Minibinder edits against a Burkholderiales glucan synthase 1-related protein

A loop tyrosine, offering both an aromatic face and hydrogen-bonding groups, was the most distinctive residue of the site on the target, a glucan synthase 1-related protein from Burkholderiales. Nearby lay a leucine-bearing helix and loops rich in glycine, proline and acidic residues.

Target sequence: MNELWGRLESLFEAHAPTLLPTLRPPASAQQIEAAERTMGISFTEDLRAAYLRHDGAADETMEHRPFFFHYGAWCSLERMLEKWHSMCDLVASLKDEPGGDDQFPVEDDSWADLEVRPEYWNRHRIPVSRTNTINSLYVDLQPGPAGVRGQLLQDSGAGEPLVIARSLNEYLGTMADRIEQGLLAWDNNKGWVNASTGTTVLEWKSMWGR

Starting binder, 72 residues: MSNEELLEEIRAALEELKKRLEKSGNPDEHYEYYIEKLEKGLEKLEEGGDFDEKAIERIFQIINFLFFMLKR

In silico complex, binder last:
């Protein structure tokens, strides 16, 4: 864990120096524990390690600056909780509306092959990023039967969330590998780009062909 | 993202939602109600309304919920 973050930060210093100043100071263990109590969950080890390294990135200027993730700004614990509460409030407000019950389908045998529970939102999905259109990456602590606890979901808002990594550390390790191999590059205006085309990375898995 | 870019994203999402609703043949009378409310909200923002972050967030959340209800 410390090895991955040390490697990442060395790569950022060499290849993405404008990114480093946006990373906030570490969260305290007490702040992380408070967030866990509020959400009624326990962070995965890699999610905890990430926040013990940085409490997200600077947030008020993120709308005009490239993001730490390929998909949105890295949420501080405060922003994470704001998004989590906002989704809880939305779900509660929709309970009496048409289709409101569809967000809580009854699990049955048809779910056996699903990596992601077919729910609009699940309070065990921890928001770690926020795009300009209020979409997020989530660390998924309640996957479908074929999924993995701690898997990283990309929610485009127009379909079912996609599993883009089996863990946050897998995502970060792929980022480190691709920077080191010269496949992923940092642009001061666009953020992460495909090094060969100069285009912004929008789809994590398919952009590199596997 | 500028306020104009946000308005364009909302408009595009509403158009895609309406397209999928037509394709589905869904008789649910409440989709039209929600779309009308979202369109009126968009008109108010286009007339120079306040771009309150919470209000914008709620608009996108409702749009995303309607997409989920259509399962596509």
């Amino acid at each position: 864990m410390n090895e991955l973050w040390g490697r990442l930060e060395s790569l950022f210093e060499a290849h993405a120096p404008t990114l480093l100043p946006t990373l906030r100071p570490p969260a305290s263990a007490q702040q992380i524990e408070a967030a866990e109590r509020t959400m009624g969950i326990s962070f995965t080890e890699d999610l905890r390690a990430a926040y013990l390294r940085h409490d997200g990135a600077a947030d008020e200027t993120m709308e005009h600056r490239p993001f730490f993730f390929h998909y949105g700004a890295w949420c501080s614990l405060e922003r994470m909780l704001e998004k989590w509460h906002s989704m809880c409030d939305l779900v509660a407000s929709l309970k009496d509306e048409p289709g409101g019950d569809d967000q809580f389908p009854v699990e049955d045998d048809s779910w056996a092959d699903l990596e992601v529970r077919p729910e609009y939102w699940n309070r065990h999905r921890i928001p770690v990023s926020r795009t300009n259109t209020i979409n997020s990456l989530y660390v998924d602590l309640q996957p479908g039967p074929a999924g993995v606890r701690g898997q990283l979901l990309q929610d485009s808002g127009a379909g079912e969330p996609l599993v883009i990594a089996r863990s946050l550390n897998e995502y970060l390790g792929t980022m480190a590998d691709r920077i080191e191999q010269g496949l992923l590059a940092w642009d001061n205006n666009k953020g992460w780009v495909n090094a060969s085309t100069g285009t912004t990375v929008l789809e994590w898995k398919s952009m590199w062909g596997r | 993202m500028s306020n104009e870019e946000l308005l364009e994203e909302i408009r595009a999402a509403l158009e895609e939602l309406k397209k999928r609703l037509e394709k589905s043949g869904n008789p649910d009378e409440h989709y039209e109600y929600y779309i009308e409310k979202l369109e009126k909200g968009l008109e108010k923002l286009e007339e120079g309304g306040d771009f309150d972050e919470k209000a914008i967030e709620r608009i996108f959340q409702i749009i995303n919920f309607l997409f989920f209800m259509l399962k596509r």

All structures and binding outcomes here were computed, and none was measured. The binder met the target mainly through its third helix. Each mutant was made from the running best and compared with it, and edits were carried forward only where stated.

1. E9R and D28E changed Glu9, which grazed target Thr133, and loop residue Asp28, which had no steady partner. For this mutant, predicted binding persisted essentially unchanged. Arg9 rested against Thr133 and Glu28 stayed free, suggesting that neither position bore much of the interface.

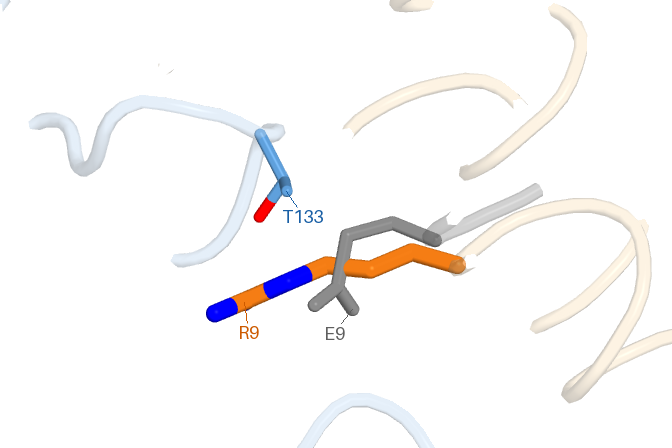
E9R beside target Thr133, with the old side chain gray, the new one orange and the target blue. Each close-up shows one of several predicted models, with close polar atoms joined by dashes; the text goes by what most predictions agree on, which may be fewer bonds.

2. L6E and E57K replaced Leu6, which brushed target Asn132, and Glu57, which lay against target Ile134. The pair was likely very detrimental to binding relative to the running best. The binder could not be placed reliably. Charging a hydrophobic position in the first helix or reversing a charge in the third could each have been responsible.

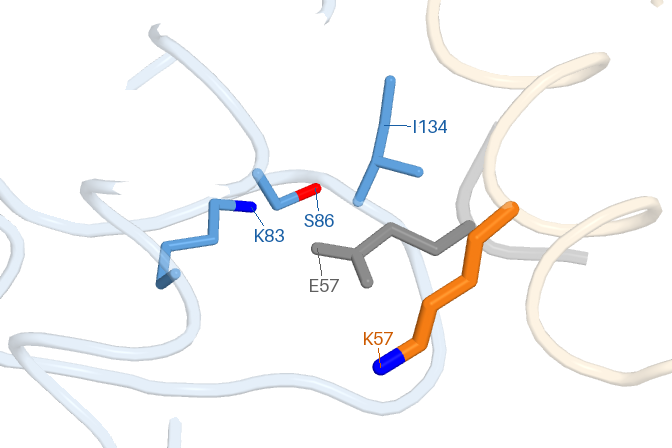
E57K with target Lys83, Ser86 and Ile134.

3. F67Y and R72A altered Phe67, which touched target Ala158, and terminal Arg72, which had no lasting contact. Modelled binding after these edits remained comparable. Tyr67 kept the Ala158 contact and Ala72 made none, so the added hydroxyl appeared to be tolerated without contributing.

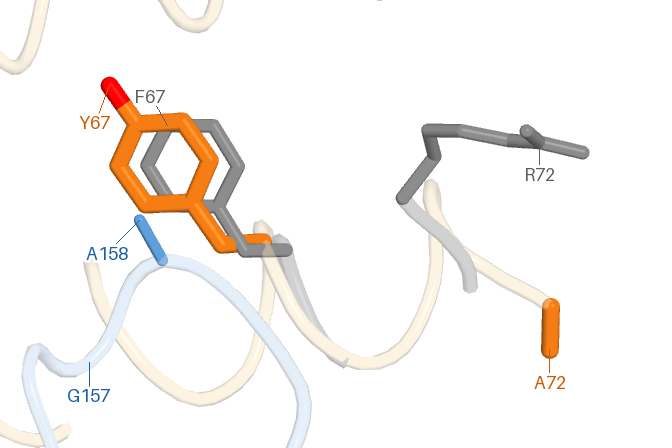
F67Y and R72A with target Gly157 and Ala158.

4. M1N and F67W replaced Met1, which touched target Asn132 and Thr133 and shared a backbone hydrogen bond with target Glu63, and Phe67, beside target Ala158. In terms of predicted binding, this was a step backward. No dependable complex emerged. Lost methionine packing or an oversized indole might explain it.

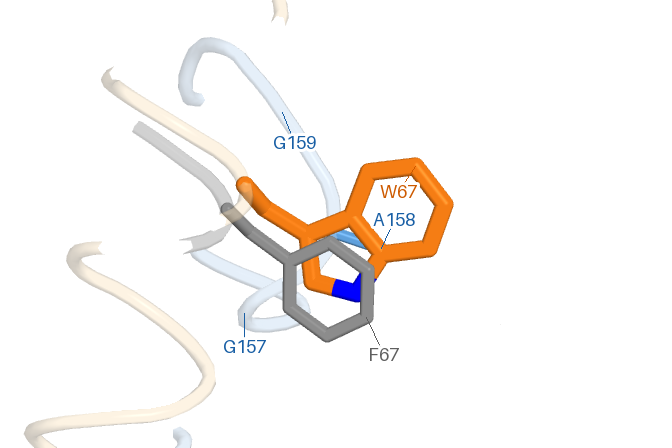
F67W with target Gly157, Ala158 and Gly159.

5. F60Y and R72I changed Phe60, seated on target Thr133 and Ile134, and the unengaged Arg72. For this mutant, binding probably deteriorated. Tyr60 kept both partners and Ile72 skimmed target Ala158, while binder Glu53 lost its salt bridge to target Arg79. A hydroxyl may have suited the Ile134 patch poorly, but the contacts gave no clear explanation.

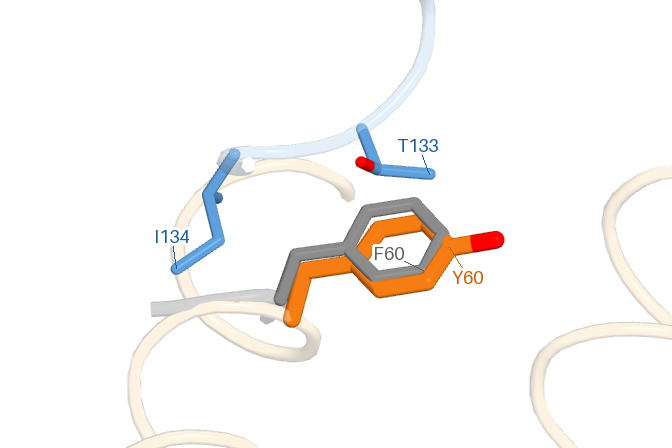
F60Y with target Thr133 and Ile134.

6. E57P and N64S both fell in the third helix, where Glu57 touched target Ile134, and Asn64 hydrogen-bonded to target Asn135 and met target Gly157. Together they were likely detrimental to binding. The binder's placement became uncertain. Proline, which lacks the amide hydrogen a helix needs, was a plausible cause, though it was not tested alone.

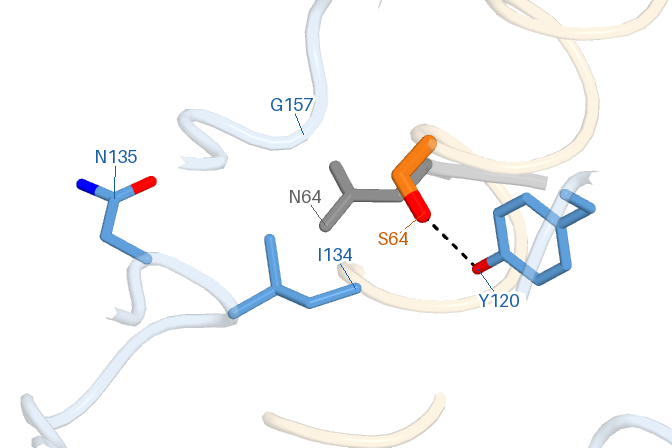
N64S with target Tyr120, Ile134, Asn135 and Gly157.

7. N64S and F65Y replaced Asn64, the partner of target Asn135, and Phe65, nestled among target Leu94, Gln103 and Tyr120. Predicted binding improved, and this mutant became the running best. Ser64 hydrogen-bonded to target Tyr120 and the Gly157 backbone. Tyr65 retained Leu94 and Tyr120, while binder Tyr31 gained a hydrogen bond to Gln103. The short serine may have fitted better beside the target's tyrosine, but the credit belonged to the pair.

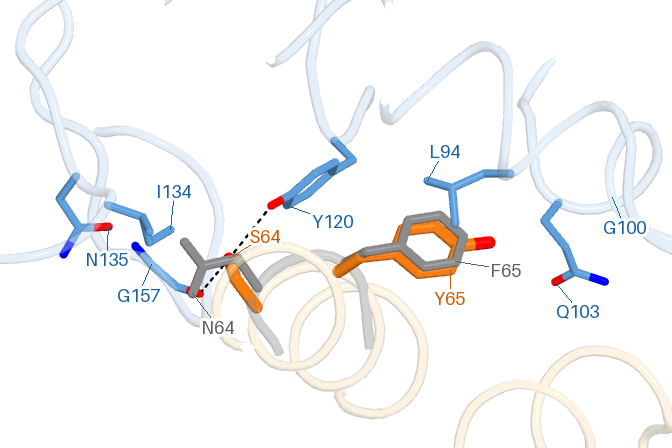
F65Y and N64S with target Leu94, Gln103, Tyr120, Asn135 and Gly157.

8. Q61R and S64W changed both Gln61 and Ser64, the new partner of target Tyr120. Gln61 had hydrogen-bonded to target Ser86 and, through a backbone group, to Tyr120, while touching target Met87, Leu90 and Ile134. In computed binding, this was a large step backward. No credible arrangement was found, perhaps because closely surrounded positions could not accept bulkier side chains.

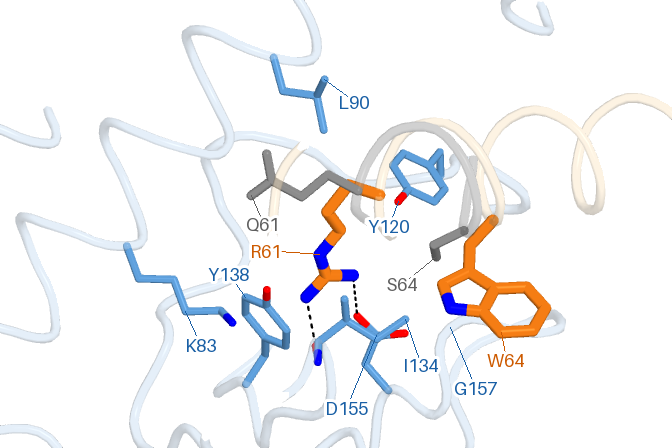
Q61R and S64W with target Lys83, Leu90, Tyr120, Ile134 and Gly157.

9. Y34F and F67M altered second-helix Tyr34, which lay on target Leu94 and Glu97 and hydrogen-bonded to the Ser93 backbone, and Phe67, next to target Ala158. Binding probably persisted at about the same level. Both new residues kept the old packing, although Phe34 could not make the hydrogen bond, which therefore seemed dispensable.

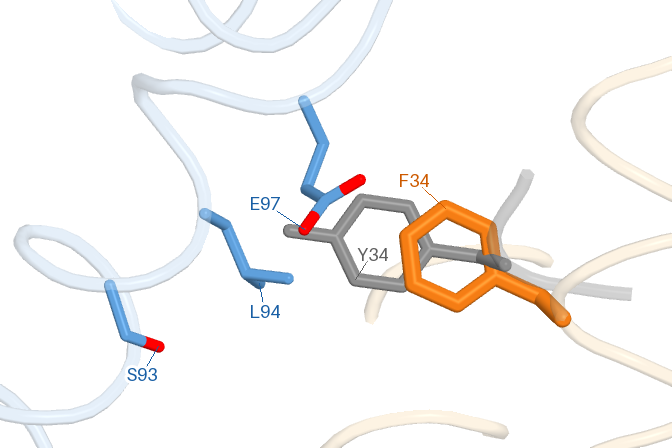
Y34F with target Ser93, Leu94 and Glu97.

10. H30F and R58D replaced His30, which hydrogen-bonded to the target's Pro98 backbone and touched its Gly99, Gly100 and Gln103, and Arg58, which met the target's Ser86 backbone and Leu90. Relative to the running best, the pair was likely detrimental to binding. Phe30 still lay along the loop but formed no hydrogen bond, Asp58 lost contact, and binder Gln61 lost its bond to Ser86. These losses apparently outweighed new polar contacts elsewhere.

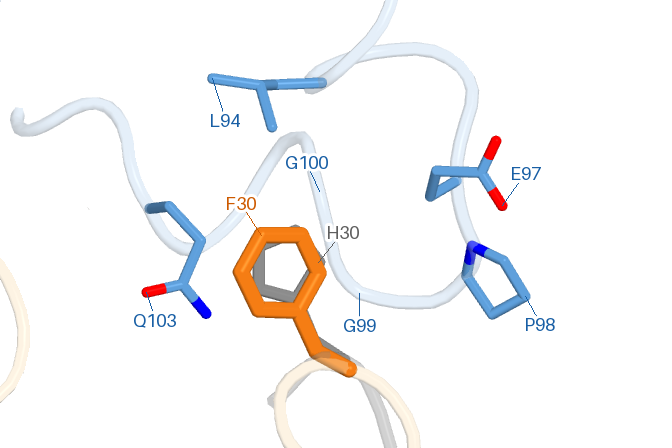
H30F with target Glu97, Pro98, Gly99, Gly100 and Gln103.

11. H30Q and Y65L changed His30, on the target's Pro98 loop, and Tyr65, against target Leu94 and Tyr120. Modelled binding deteriorated sharply. The complex was too uncertain to yield contacts. Leucine may have failed to fill the space of the aromatic ring, though the glutamine could also have contributed.

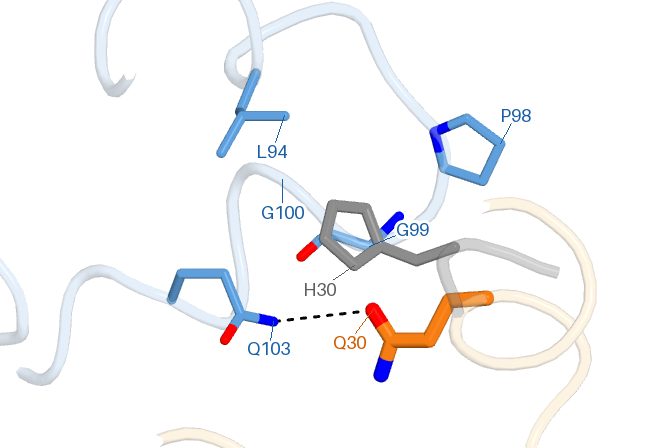
H30Q with target Pro98, Gly99, Gly100 and Gln103.

12. Q61F and F68M replaced Gln61, hydrogen-bonded to target Ser86, and Phe68, which lay among target Glu119, Tyr120, Gly159 and Glu160. For predicted binding, this was a major setback. The binder found no trustworthy position. Phenylalanine could not supply glutamine's side-chain hydrogen bonds and methionine lacked a flat ring, and either loss might have mattered.

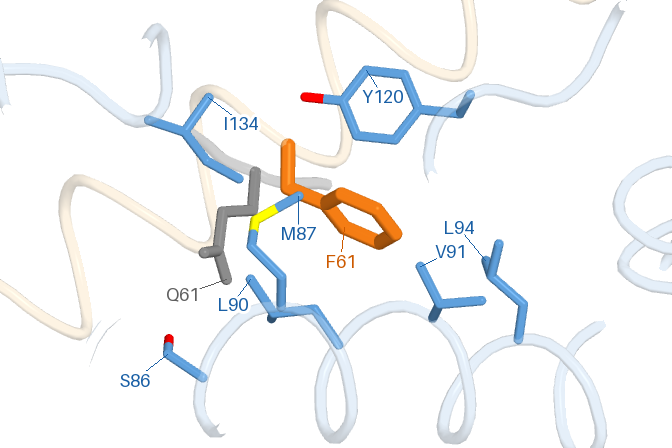
Q61F with target Ser86, Met87, Leu90, Tyr120 and Ile134.

13. E53K and F68H altered Glu53, salt-bridged to target Arg130, and Phe68, between the target's Tyr120 and Gly159 loops. For this mutant, binding probably deteriorated greatly. New contacts could not be assigned. Lysine may have repelled Arg130, and the smaller, more polar histidine may have filled the space between the loops poorly.

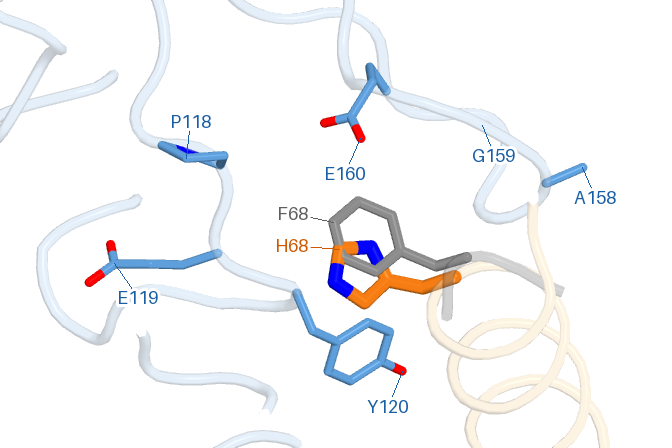
F68H with target Pro118, Glu119, Tyr120, Gly159 and Glu160.

14. Y34V and F68L exchanged Tyr34, on target Leu94 and Glu97, and Phe68, against target Tyr120, for aliphatic residues. The pair was likely highly detrimental to binding. Its docking was unresolved. Every replacement of Phe68 had accompanied a large predicted loss, which suggested a need for its ring, although each came with a second edit.

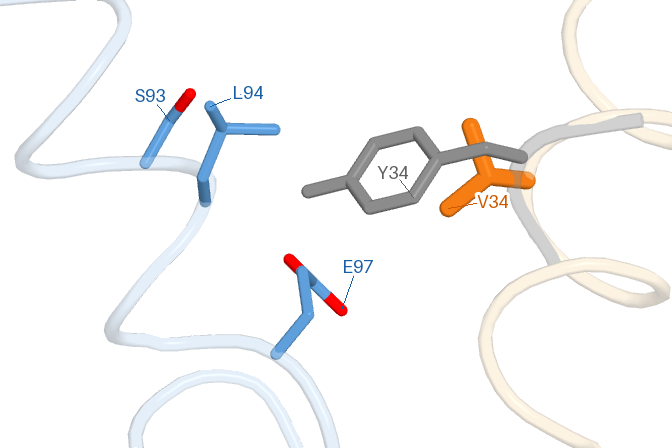
Y34V laid onto the earlier design's pose, with target Ser93, Leu94 and Glu97.

15. H30K and F67N replaced His30, hydrogen-bonded to the target's Pro98 backbone, and Phe67, in contact with target Ala158. Computed binding improved, and both edits entered the running best. Lys30 lay along target Pro98 and Gly99 and formed a salt bridge with target Asp102, while Asn67 only brushed Ala158. The charge pairing plausibly helped, even with binder Asp28 now close to Asp102, but neither edit was isolated.

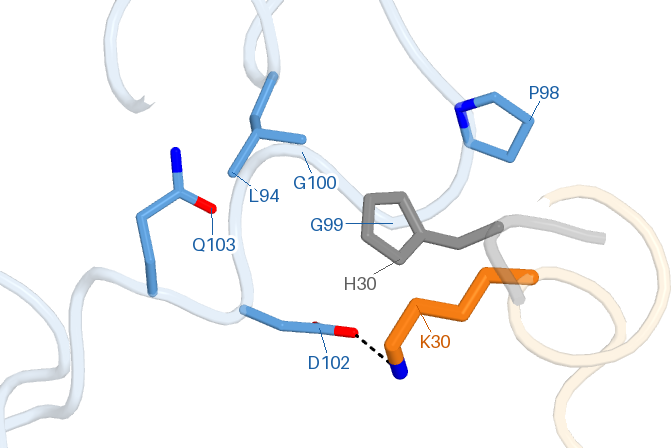
H30K with target Pro98, Gly99, Asp102 and Gln103.

16. Y34H and K71A changed Tyr34, which by then touched target Leu94 and Glu97 and hydrogen-bonded to the Pro98 backbone, and Lys71, which leaned on target Glu160. In predicted binding, this was an improvement over the running best, and both edits were kept. His34 touched only Glu97, and Ala71 grazed target Ala158 and Gly159. Binder Lys37 gained a salt bridge to Glu97 and binder Glu29 reached Pro98, so smaller side chains may have let the second helix settle against that loop.

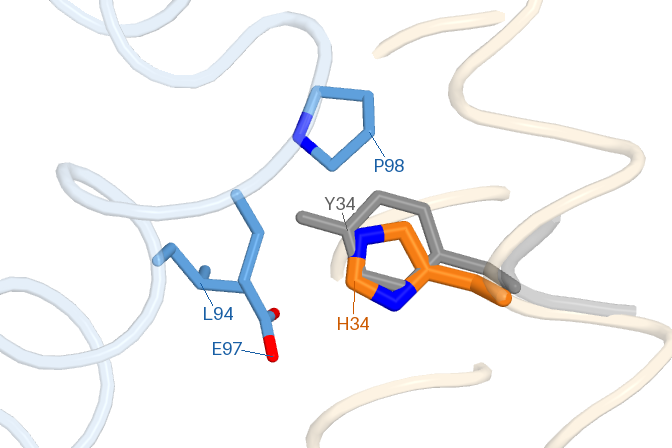
Y34H with target Leu94, Glu97 and Pro98.

17. Y31F and K40S altered second-helix Tyr31 and Lys40, neither then in steady contact with the target. For this mutant, binding probably persisted about unchanged. Neither replacement engaged the target, consistent with both positions lying outside the interface.

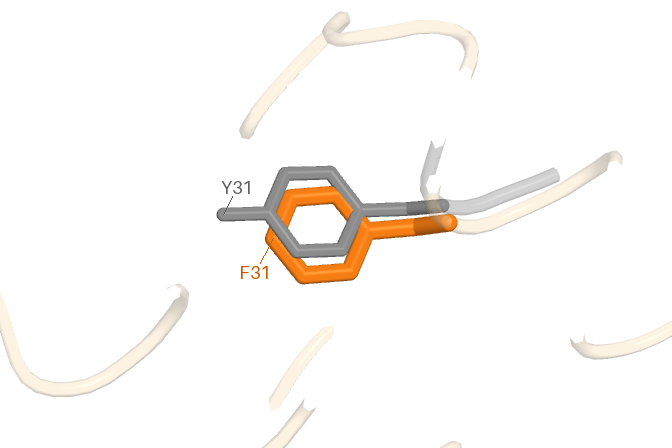
Y31F, with no target residue close enough to be drawn.

The best design overall was mutant 16, carrying H30K, Y34H, N64S, F65Y, F67N and K71A. It was predicted to bind far better than the start, and its interface was modelled with confidence.

Final sequence: MSNEELLEEIRAALEELKKRLEKSGNPDEKYEYHIEKLEKGLEKLEEGGDFDEKAIERIFQIISYLNFMLAR

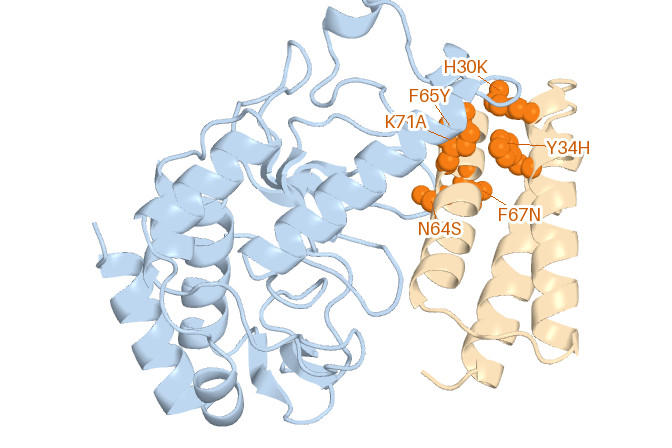
The whole final complex, with the target pale blue, the binder pale orange and side chains that differ from the start as orange spheres.

The predictions favored a binder whose third helix gathered around target Tyr120. That meant glutamine at 61, also bonding to target Ser86, a small hydrogen-bonding serine at 64, an aromatic ring at 65 and phenylalanine at 68. Alongside them, binder Phe60 covered target Thr133 and Ile134, binder Arg58 lay on target Leu90, and binder Glu57 paired with target Arg130. On the second helix, the predictions favored lysines at 30 and 37, facing target Asp102 and Glu97 respectively, and a ring at 34. Binder position 67 accepted aromatic, flexible and small polar residues.

Because edits came in pairs, what to avoid remained an inference. The predictions disfavored bulky residues at binder positions 61 and 64, aliphatic residues at 34 and 65, replacement of Phe68, proline within the third helix, and charge reversals at 53, 57 or 58.